Engineer: The target is a GYD domain-containing protein from unclassified candidate division Zixibacteria, possibly a single domain of it: MATFIMAMTINPNAKKMHADLSQQVNNSFEVFALNNIKLSSLYATLGRYDYLAIFETADQAVAFRTASMINSKGILETETWPVIPYDEFSKLIL

The starting antibody Fv, numbered sequentially along its heavy (HC) and light (LC) chains, is: VH: EVQLLESGGGLVQPGGSLRLSCAASGFNIKDLSMSWVRQAPGKGLEWVSSIRGVVGEIYYADSVKGRFTISRDNSKNTLYLQMNSLRAEDTAVYYCARLQAVVLPDFIDFLVWGQGTTVTVSS VL: QAVLTQPASLSASPGASASLTCTLRSGINVGDYDIYWYQQKPGSPPQYLLRYFSDSDKQQGSGVPSRFSGSKDASANAGILLISGLQSEDEADYYCMIQHSNGYVFGGGTKLTVL

Predicted structure:
């Protein structure tokens, strides 16, 4: 299982183009469930990003597909980071 | 295969109650928007209620607010509609459905309707 | 005023085309909405046909023939379902739907007869 953090921002053009932005944001989050991803956490944030999602998947292709699909809907723009716990990272670098 | 199966319909007197169930198979309803839609005999489709996605926000048509309660049990992969204070105009076939589009090419079939369950409200 | 208006019936010949309209009321703009289309045959539940927002943002339902297509007529404030090469099995009721006011709204439906 690999862990990913997806940081998301609301596309400014989506605010102009769609009625019911709240529902369109929710529809974008459904992409996780449709890819059989159970979110570990979903946060609203202050600052550069609007939302952060934390999830795990055994297949990194699923993480790529999920990010690509969310981006292609045009409601949210994403940055996705593979992550490991720091104690595991420190074992890799000696 | 993706399926939705409604149950719990029947004949009930005005003012009575029924609980409808919708068992989902082939997909997990957790974090997905799910809806109830009804169709009175010889009439068109009428949206009744939805539970919306990850946040789980709940919405009702004005005609059923205060009388109907939508819920889901994720452990049973089942959506419910509790109907109270039933009226003759609530007589309809009740469908469980996914109403909004899915962007995934492999999951277009997620926009599925159940076969319906019939509710008849009469003396 | 109804949010979505559809003509009650439409007839067309086999092999011809049918253009089914879904008109939004004044005060809301078809350009702002995903327009969903459903087909219902007698005794059966509705089935999803397609969604249209724009030519670059649309989706065909699984197994739905390419002769079914969606569009919009901005001057009429309407969504359009076009069915070309009509076949006898296309005889059905057709509903449009939008997400509106945190819920969903269906049109009244159009009964398509293929003569």
């Amino acid at each position: 299982m690999a862990t990913f953090i997806m940081a998301m921002t609301i596309n400014p053009n989506a605010k102009k183009m769609h009625a019911d932005l709240s529902q369109q944001v929710n529809n974008s989050f459904e992409v996780f469930a449709l890819n059989n991803i159970k979110l570990s956490s979903l946060y609203a944030t202050l600052g550069r990003y609007d939302y952060l999602a934390i999830f795990e998947t055994a297949d990194q292709a699923v993480a790529f597909r999920t990010a690509s699909m969310i981006n292609s809907k045009g409601i949210l723009e994403t940055e996705t980071w593979p992550v490991i716990p720091y104690d595991e990272f420190s074992k890799l670098i000696l | 295969e993706v399926q939705l199966l409604e149950s719990g319909g029947g004949l009930v007197q005005p003012g009575g109650s029924l609980r409808l169930s919708c068992a989902a198979s082939g997909f997990n309803i957790k974090d997905l928007s799910m809806s109830w839609v009804r169709q009175a005999p010889g009439k068109g489709l009428e949206w009744v209620s939805s539970i919306r996605g990850v946040v789980g926000e709940i919405y009702y048509a004005d005609s059923v607010k205060g009388r109907f309660t939508i819920s889901r049990d994720n452990s049973k992969n089942t959506l419910y509609l509790q109907m109270n204070s039933l009226r003759a105009e609530d007589t309809a076939v009740y469908y469980c459905a996914r109403l909004q589009a899915v962007v995934l090419p492999d999951f277009i079939d997620f926009l599925v309707w159940g076969q319906g369950t019939t509710v008849t409200v009469s003396s | 005023q109804a949010v979505l208006t559809q003509p009650a019936s439409l007839s067309a010949s086999p092999g011809a085309s049918a253009s089914l309209t879904c008109t939004l009321r004044s005060g809301i703009n078809v350009g702002d909405y995903d327009i969903y289309w459903y087909q219902q045959k007698p005794g059966s539940p509705p089935q999803y046909l397609l969604r249209y927002f724009s030519d670059s943002d649309k989706q065909q339902g699984s197994g739905v023939p390419s002769r079914f297509s969606g569009s919009k007529d901005a001057s009429a404030n309407a969504g359009i379902l076009l069915i070309s090469g009509l076949q006898s099995e296309d005889e059905a009721d057709y509903y449009c739907m939008i997400q509106h006011s945190n819920g969903y709204v269906f049109g009244g439906g159009t009964k398509l007869t293929v003569l």

Analyst: All structures and binding outcomes here are computational predictions, and none has been measured.

Engineer: LC N102, in CDR-L3, only grazes target D20 and Q23. Would N102→R be an upgrade for binding?

Analyst: No, it is predicted to be more of a wash. Arginine brushes target Q23, and LC D34 gains a hydrogen bond to target Q24. The longer, charged side chain seems to find no useful partner, so the start remains the working design.

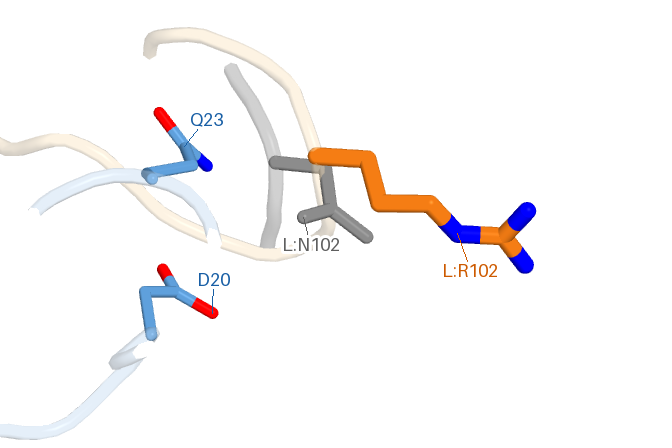
LC N102→R beside target D20 and Q23, with the old side chain gray, the new one orange and target residues blue. Each close-up shows one of several predicted models, with close polar atoms joined by dashes; a bond that most other predictions lack is treated as absent in the text.

Engineer: HC L32, in CDR-H1, rests against target E30, A33 and L34. How does L32→G affect the bound state?

Analyst: The modelled bound state is greatly destabilised, and no reliable pose emerges. Glycine has no side chain to cover this patch of helix, which probably explains the loss. Leucine stays.

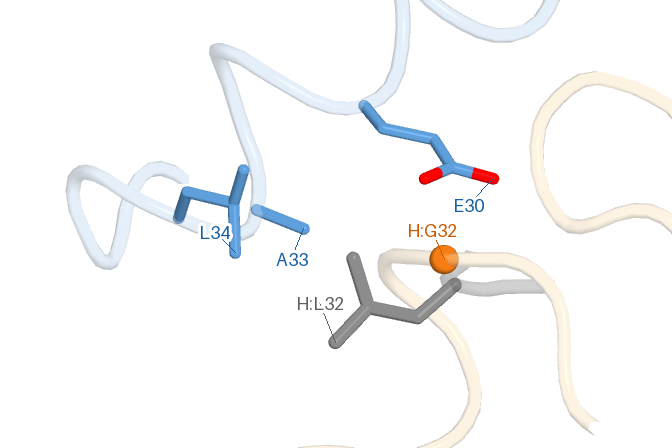
HC L32→G, laid onto the earlier pose, with target E30, A33 and L34.

Engineer: HC Q100, in CDR-H3, hydrogen-bonds to target N27. Should Q100→K be considered a gain-of-binding variant?

Analyst: No, it loses heavily in predicted binding and cannot be placed with confidence. Glutamine's amide both donates and accepts hydrogen bonds, whereas lysine only donates, and its charge may be costly to bury here. The swap is dropped.

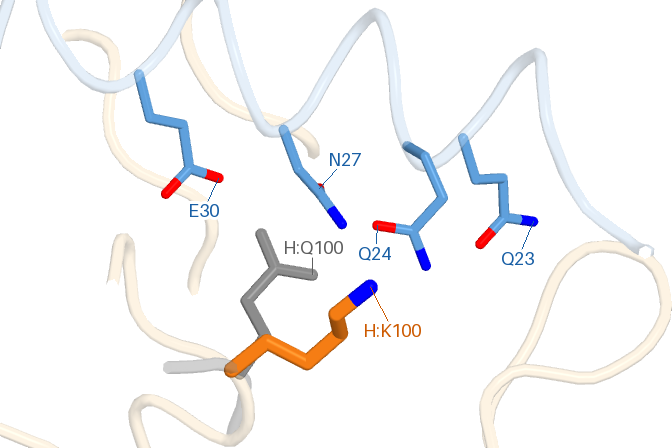
HC Q100→K among target Q23, Q24, N27 and E30.

Engineer: LC D32, in CDR-L1, makes a backbone-to-backbone hydrogen bond with target A19. Is binding preserved, improved or reduced following D32→G?

Analyst: Improved, in the prediction, and this becomes the working design. The backbone bond survives, since it needs no side chain. LC D34 gains a hydrogen bond to target Q24, while HC S33 loses one to target N26. Glycine may let the loop settle more easily, or help by removing a negative charge from the neighbourhood of target D20.

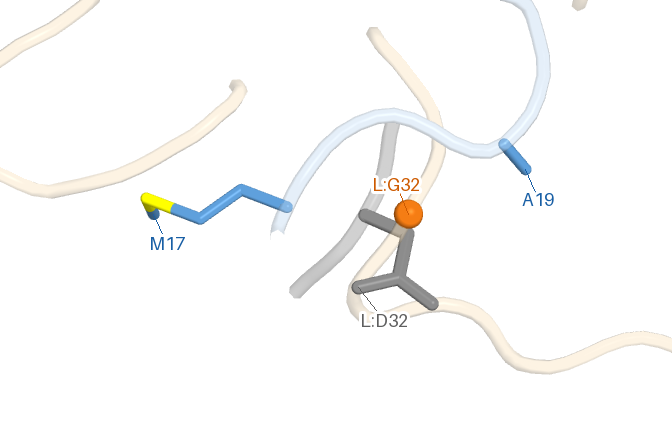
LC D32→G near target M17 and A19.

Engineer: HC D109, in CDR-H3, has no lasting contact with the target. Suppose someone swaps in D109→A. Is that an upgrade?

Analyst: No, a large predicted downgrade, with no dependable pose. Direct contacts don't explain it, though the aspartate may help hold CDR-H3 in shape. It stays.

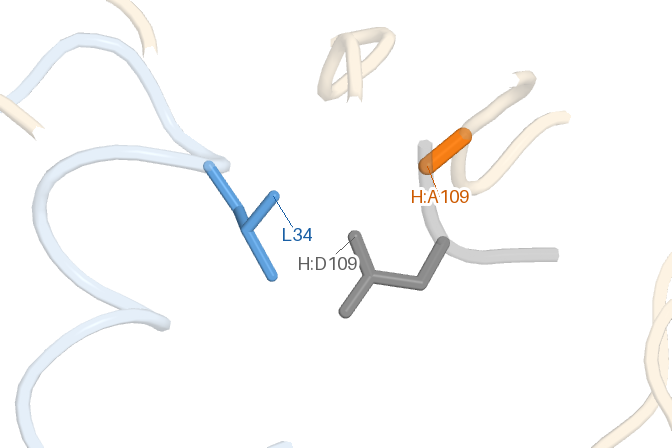
HC D109→A with target L34.

Engineer: HC V102, also in CDR-H3, lies against target E30 and L34. How would you characterise the impact of V102→A on the bound state?

Analyst: It is computed to be strongly destabilised, leaving the binder's placement uncertain. Alanine is probably too short to fill the space that branched valine occupies against the helix. Valine is retained.

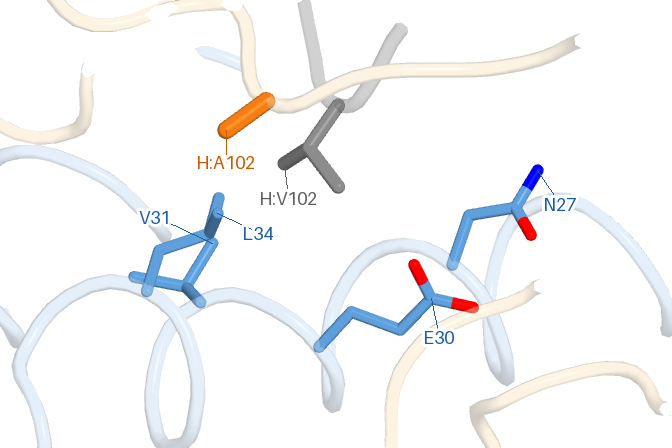
HC V102→A, overlaid on the earlier pose, with target N27, E30, V31 and L34.

Engineer: HC S33, in CDR-H1, hydrogen-bonds to target E30 through both backbone and side chain, while HC P105, in CDR-H3, skims target S72. Does S33→K/P105→N gain binding?

Analyst: No, predicted binding falls sharply, and no convincing pose remains. Lysine may not fit where the small hydroxyl sits, and losing proline may loosen CDR-H3. Either could be responsible, and neither is kept.

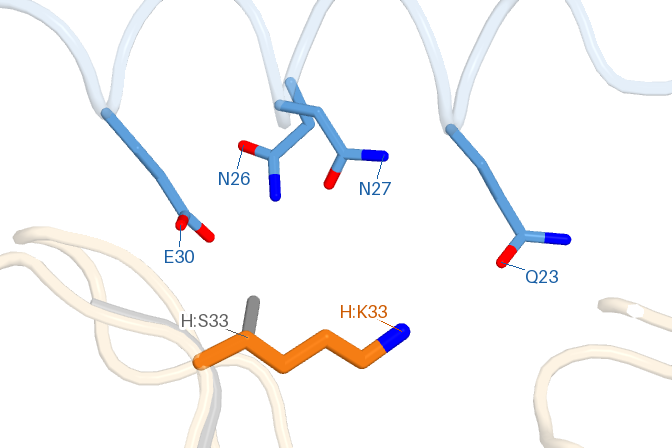
HC S33→K, placed on the earlier pose, with target Q23, N26, N27 and E30.

Engineer: Back to HC L32, on target E30, A33 and L34. Does L32→Y preserve, improve or reduce binding?

Analyst: It reduces predicted binding, though less than glycine does. Tyrosine still meets target E30 and A33 but gives up L34. HC R52 also loses its hydrogen bond to target Q23, and HC V54 its packing against target F29. The bulky ring may displace neighbouring CDR-H2, suggesting that the site suits a medium-sized side chain. Leucine stays.

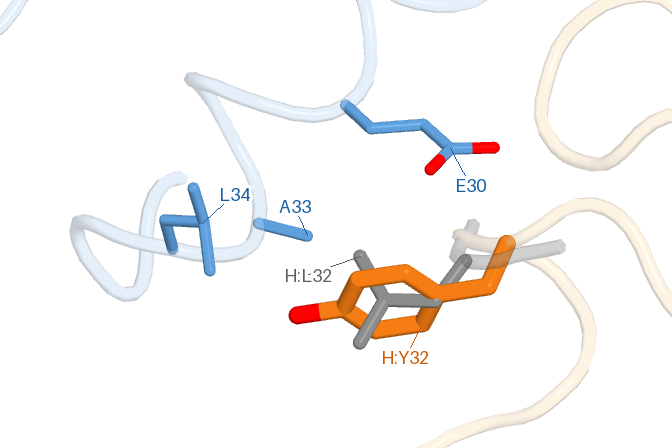
HC L32→Y with target E30, A33 and L34.

Engineer: LC Y33, in CDR-L1, sits against target A19, and LC F53, in CDR-L2, against target M17 and H18. Would Y33→I/F53→I be an upgrade?

Analyst: No, a severe downgrade is expected, with no trustworthy pose. Isoleucine is hydrophobic, but it may be a poor substitute for a broad, flat ring along this stretch. The two effects can't be separated, and both aromatics remain.

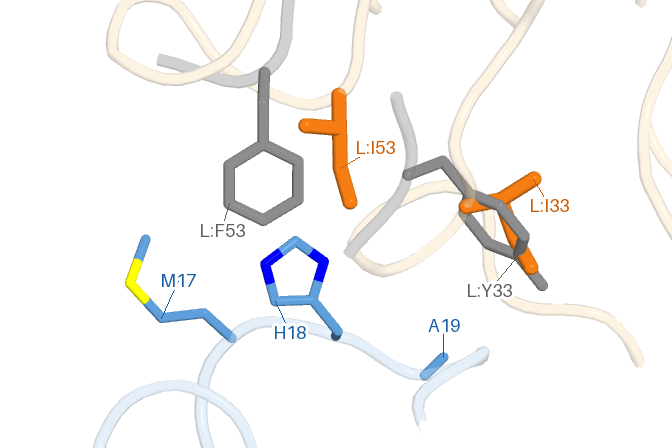
LC Y33→I/F53→I beside target M17, H18 and A19.

Engineer: HC V103, in CDR-H3, makes only glancing contact with target K73. What does V103→G do to the bound state?

Analyst: It is predicted to stabilise it, so the swap joins the working design. Glycine makes no persistent contact, and LC framework residue R51 now sits near target K73, a pairing of like charges. The contacts don't explain the gain; perhaps glycine relieves strain in the loop.

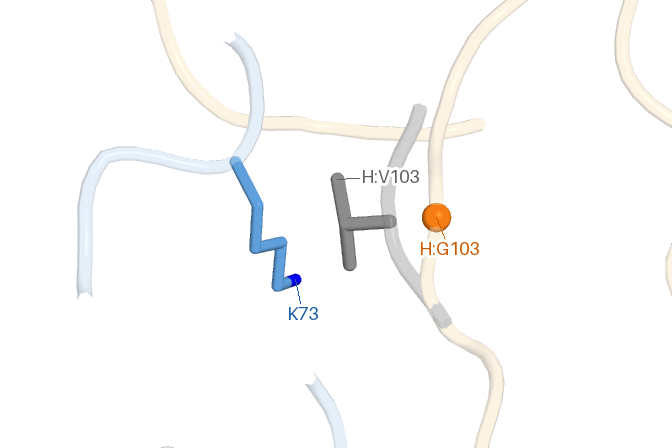
HC V103→G with target K73.

Engineer: LC Q99, in CDR-L3, hydrogen-bonds to target Q23 and N27 and also leans on that Q23. Is Q99→Y a gain-of-binding variant?

Analyst: Yes, it gains predicted binding and is carried forward. Tyrosine keeps the packing against target Q23 without the hydrogen bonds, and HC V102 now reaches target N27. A closer fit may outweigh the lost bonds, which often yield little where water competes for the same partners.

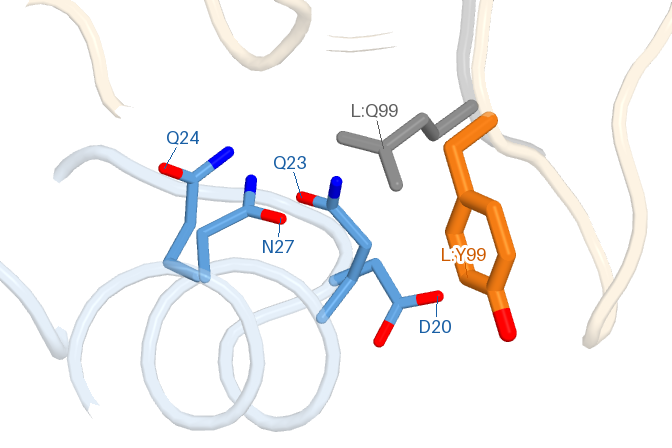
LC Q99→Y among target D20, Q23, Q24 and N27.

Engineer: HC G53, in CDR-H2, just brushes target E30. Is binding preserved, improved or reduced after G53→K?

Analyst: Greatly reduced, by prediction, and the pose is unresolved. Pairing lysine with target E30 looks plausible by charge, but there may be no room for it, or the turn may need glycine's backbone freedom. Glycine stays.

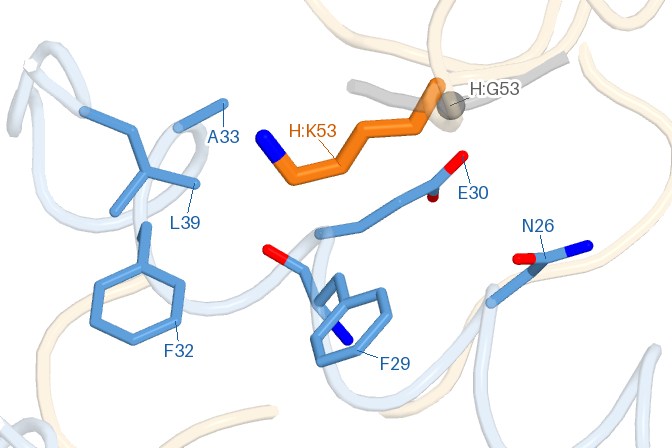
HC G53→K, laid onto the earlier pose, near target N26, F29, E30 and A33.

Engineer: LC F53 lies against target M17 and H18, while LC S101, in CDR-L3, has no regular target partner. Suppose someone makes F53→Y/S101→F. Is that an upgrade?

Analyst: No, a steep computed downgrade, without a credible pose. The added hydroxyl at LC 53 might be awkward to bury, or the new ring at LC 101 might crowd its loop. The pair leaves that open, and both swaps are dropped.

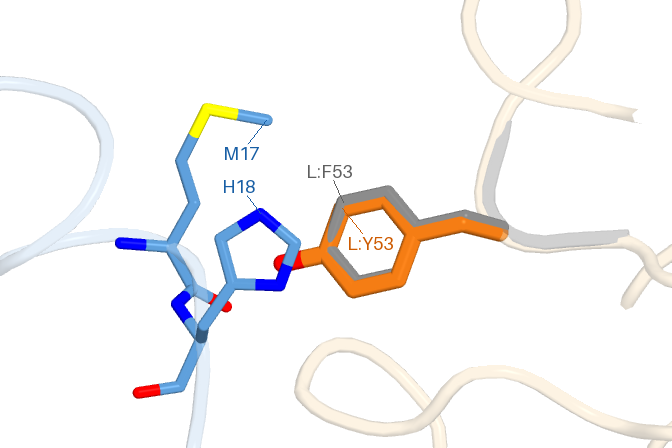
LC F53→Y, overlaid on the earlier pose, with target M17 and H18.

Engineer: HC K30, in CDR-H1, grazes target A33 and K38, and HC D106, in CDR-H3, rests on target M69. How does K30→D/D106→E affect the bound state?

Analyst: The modelled bound state is stabilised, and both swaps enter the working design. HC D30 forms a salt bridge with target K38, as does its neighbour HC D31, while HC E106 maintains the contact with target M69. Trading repulsion for attraction beside that lysine is a plausible reason, although the longer glutamate may contribute too.

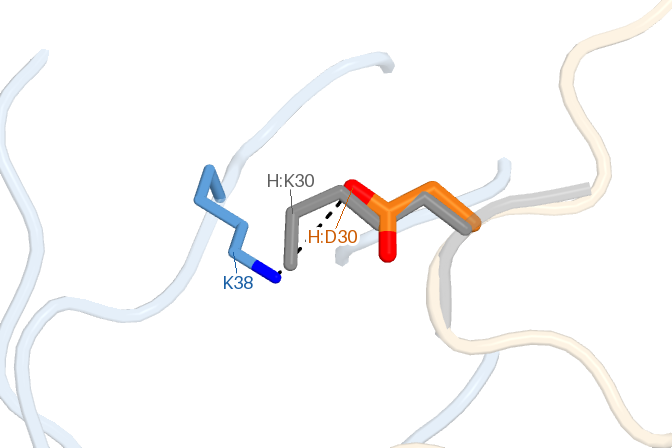
HC K30→D beside target K38.

Engineer: HC D31 now pairs with target K38, and HC L104, in CDR-H3, presses against target M69. Does D31→N/L104→D count as a gain of binding?

Analyst: No, it loses predicted binding and is set aside. HC N31 merely skims target E30 and A33, and HC D104 scarcely reaches target M69 and K73. A salt bridge from LC D57 to target K73 also disappears. HC R52 gains hydrogen bonding to target S22, and HC V102 packing against target L34, apparently without compensating. Lost charge pairing, lost hydrophobic cover or both could account for the decline.

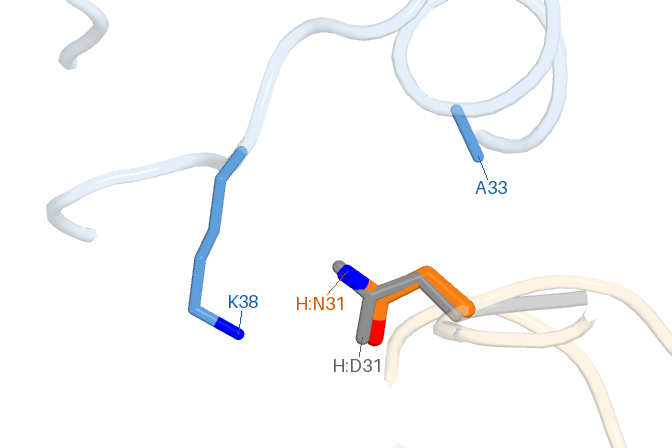
HC D31→N near target A33 and K38.

Engineer: HC V102 now nestles against target N27, V31 and K73, and LC G32 holds its backbone bond to target A19. Does HC V102→I/LC G32→D preserve, improve or reduce binding?

Analyst: Expected binding is reduced, so the working design stands. Isoleucine contacts target N27, L34 and K73 and adds a backbone hydrogen bond to that lysine. Aspartate keeps the bond to target A19 and packs there too. HC R52 gains a bond to target S22, while target K73 parts from both the like-charged LC R51 and its salt-bridge partner LC D57. Undoing the earlier favourable glycine swap probably contributes, leaving isoleucine's own effect unclear.

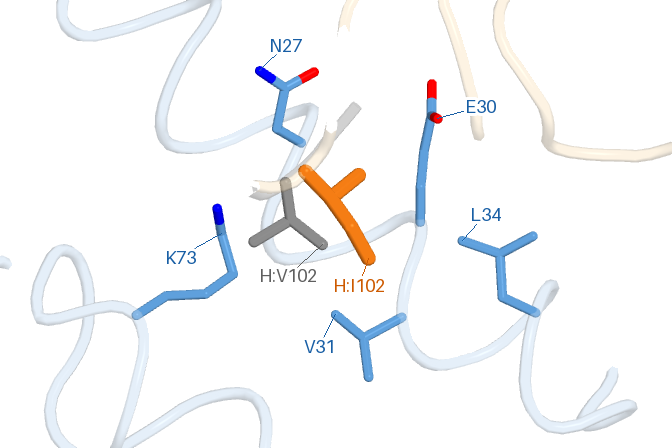
HC V102→I among target N27, E30, V31, L34 and K73.

Engineer: LC S54, in CDR-L2, has no consistent target contact. Would S54→T be an upgrade?

Analyst: No, the prediction is about even. Threonine lightly touches target M17, and its extra methyl probably covers too little surface to matter. Serine stays.

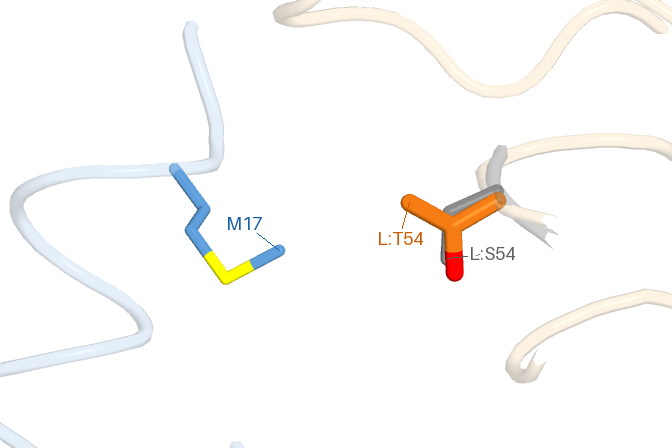
LC S54→T near target M17.

Engineer: Which variant ranks best overall?

Analyst: The one carrying HC K30→D/V103→G/D106→E and LC D32→G/Q99→Y. Its predicted binding is far better than the start's, and its interface is modelled with confidence.

Its sequence is: VH: EVQLLESGGGLVQPGGSLRLSCAASGFNIDDLSMSWVRQAPGKGLEWVSSIRGVVGEIYYADSVKGRFTISRDNSKNTLYLQMNSLRAEDTAVYYCARLQAVGLPEFIDFLVWGQGTTVTVSS VL: QAVLTQPASLSASPGASASLTCTLRSGINVGGYDIYWYQQKPGSPPQYLLRYFSDSDKQQGSGVPSRFSGSKDASANAGILLISGLQSEDEADYYCMIYHSNGYVFGGGTKLTVL

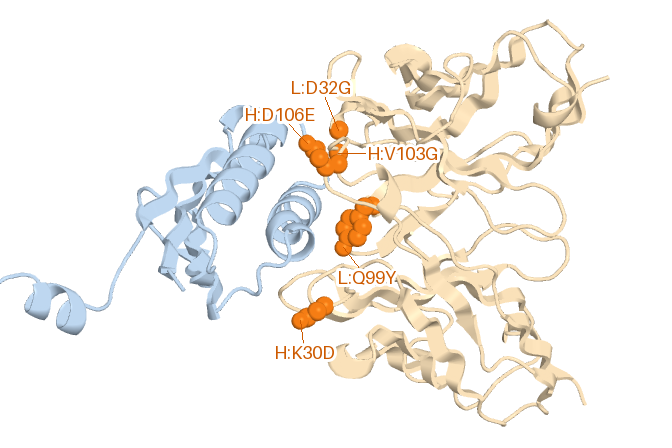
The whole final complex, with the target pale blue, the binder pale orange and side chains that differ from the start as orange spheres.

Engineer: What does this target want from a binder?

Analyst: The predictions favour closely fitted hydrophobic side chains on the target's helices: HC L32 against A33 and L34, HC V102 against V31, and HC L104 and F107 against M69. In the best design, HC S33 and R98 give target E30 a small hydroxyl and a positive partner. Target Q23 takes hydrogen bonds from HC R52, HC Q100 and LC Y104, with LC Y99 supplying a ring.

Along target M17 to A19, they favour aromatic LC Y33 and F53, with glycine at LC 32. Acidic residues suit the target's lysines: HC D30 and D31 at K38, and LC D57 at K73. Glycine at HC 53 and 103 and aspartate at HC 109 are preferred despite little direct contact, possibly for loop shape.

They argue against shrinking HC L32 or V102, putting tyrosine at HC 32, and placing lysine at HC 53 or 100. The losses involving HC S33, D31 and L104 and LC Y33 and F53 come only from paired swaps, so the case for keeping each individually is less certain.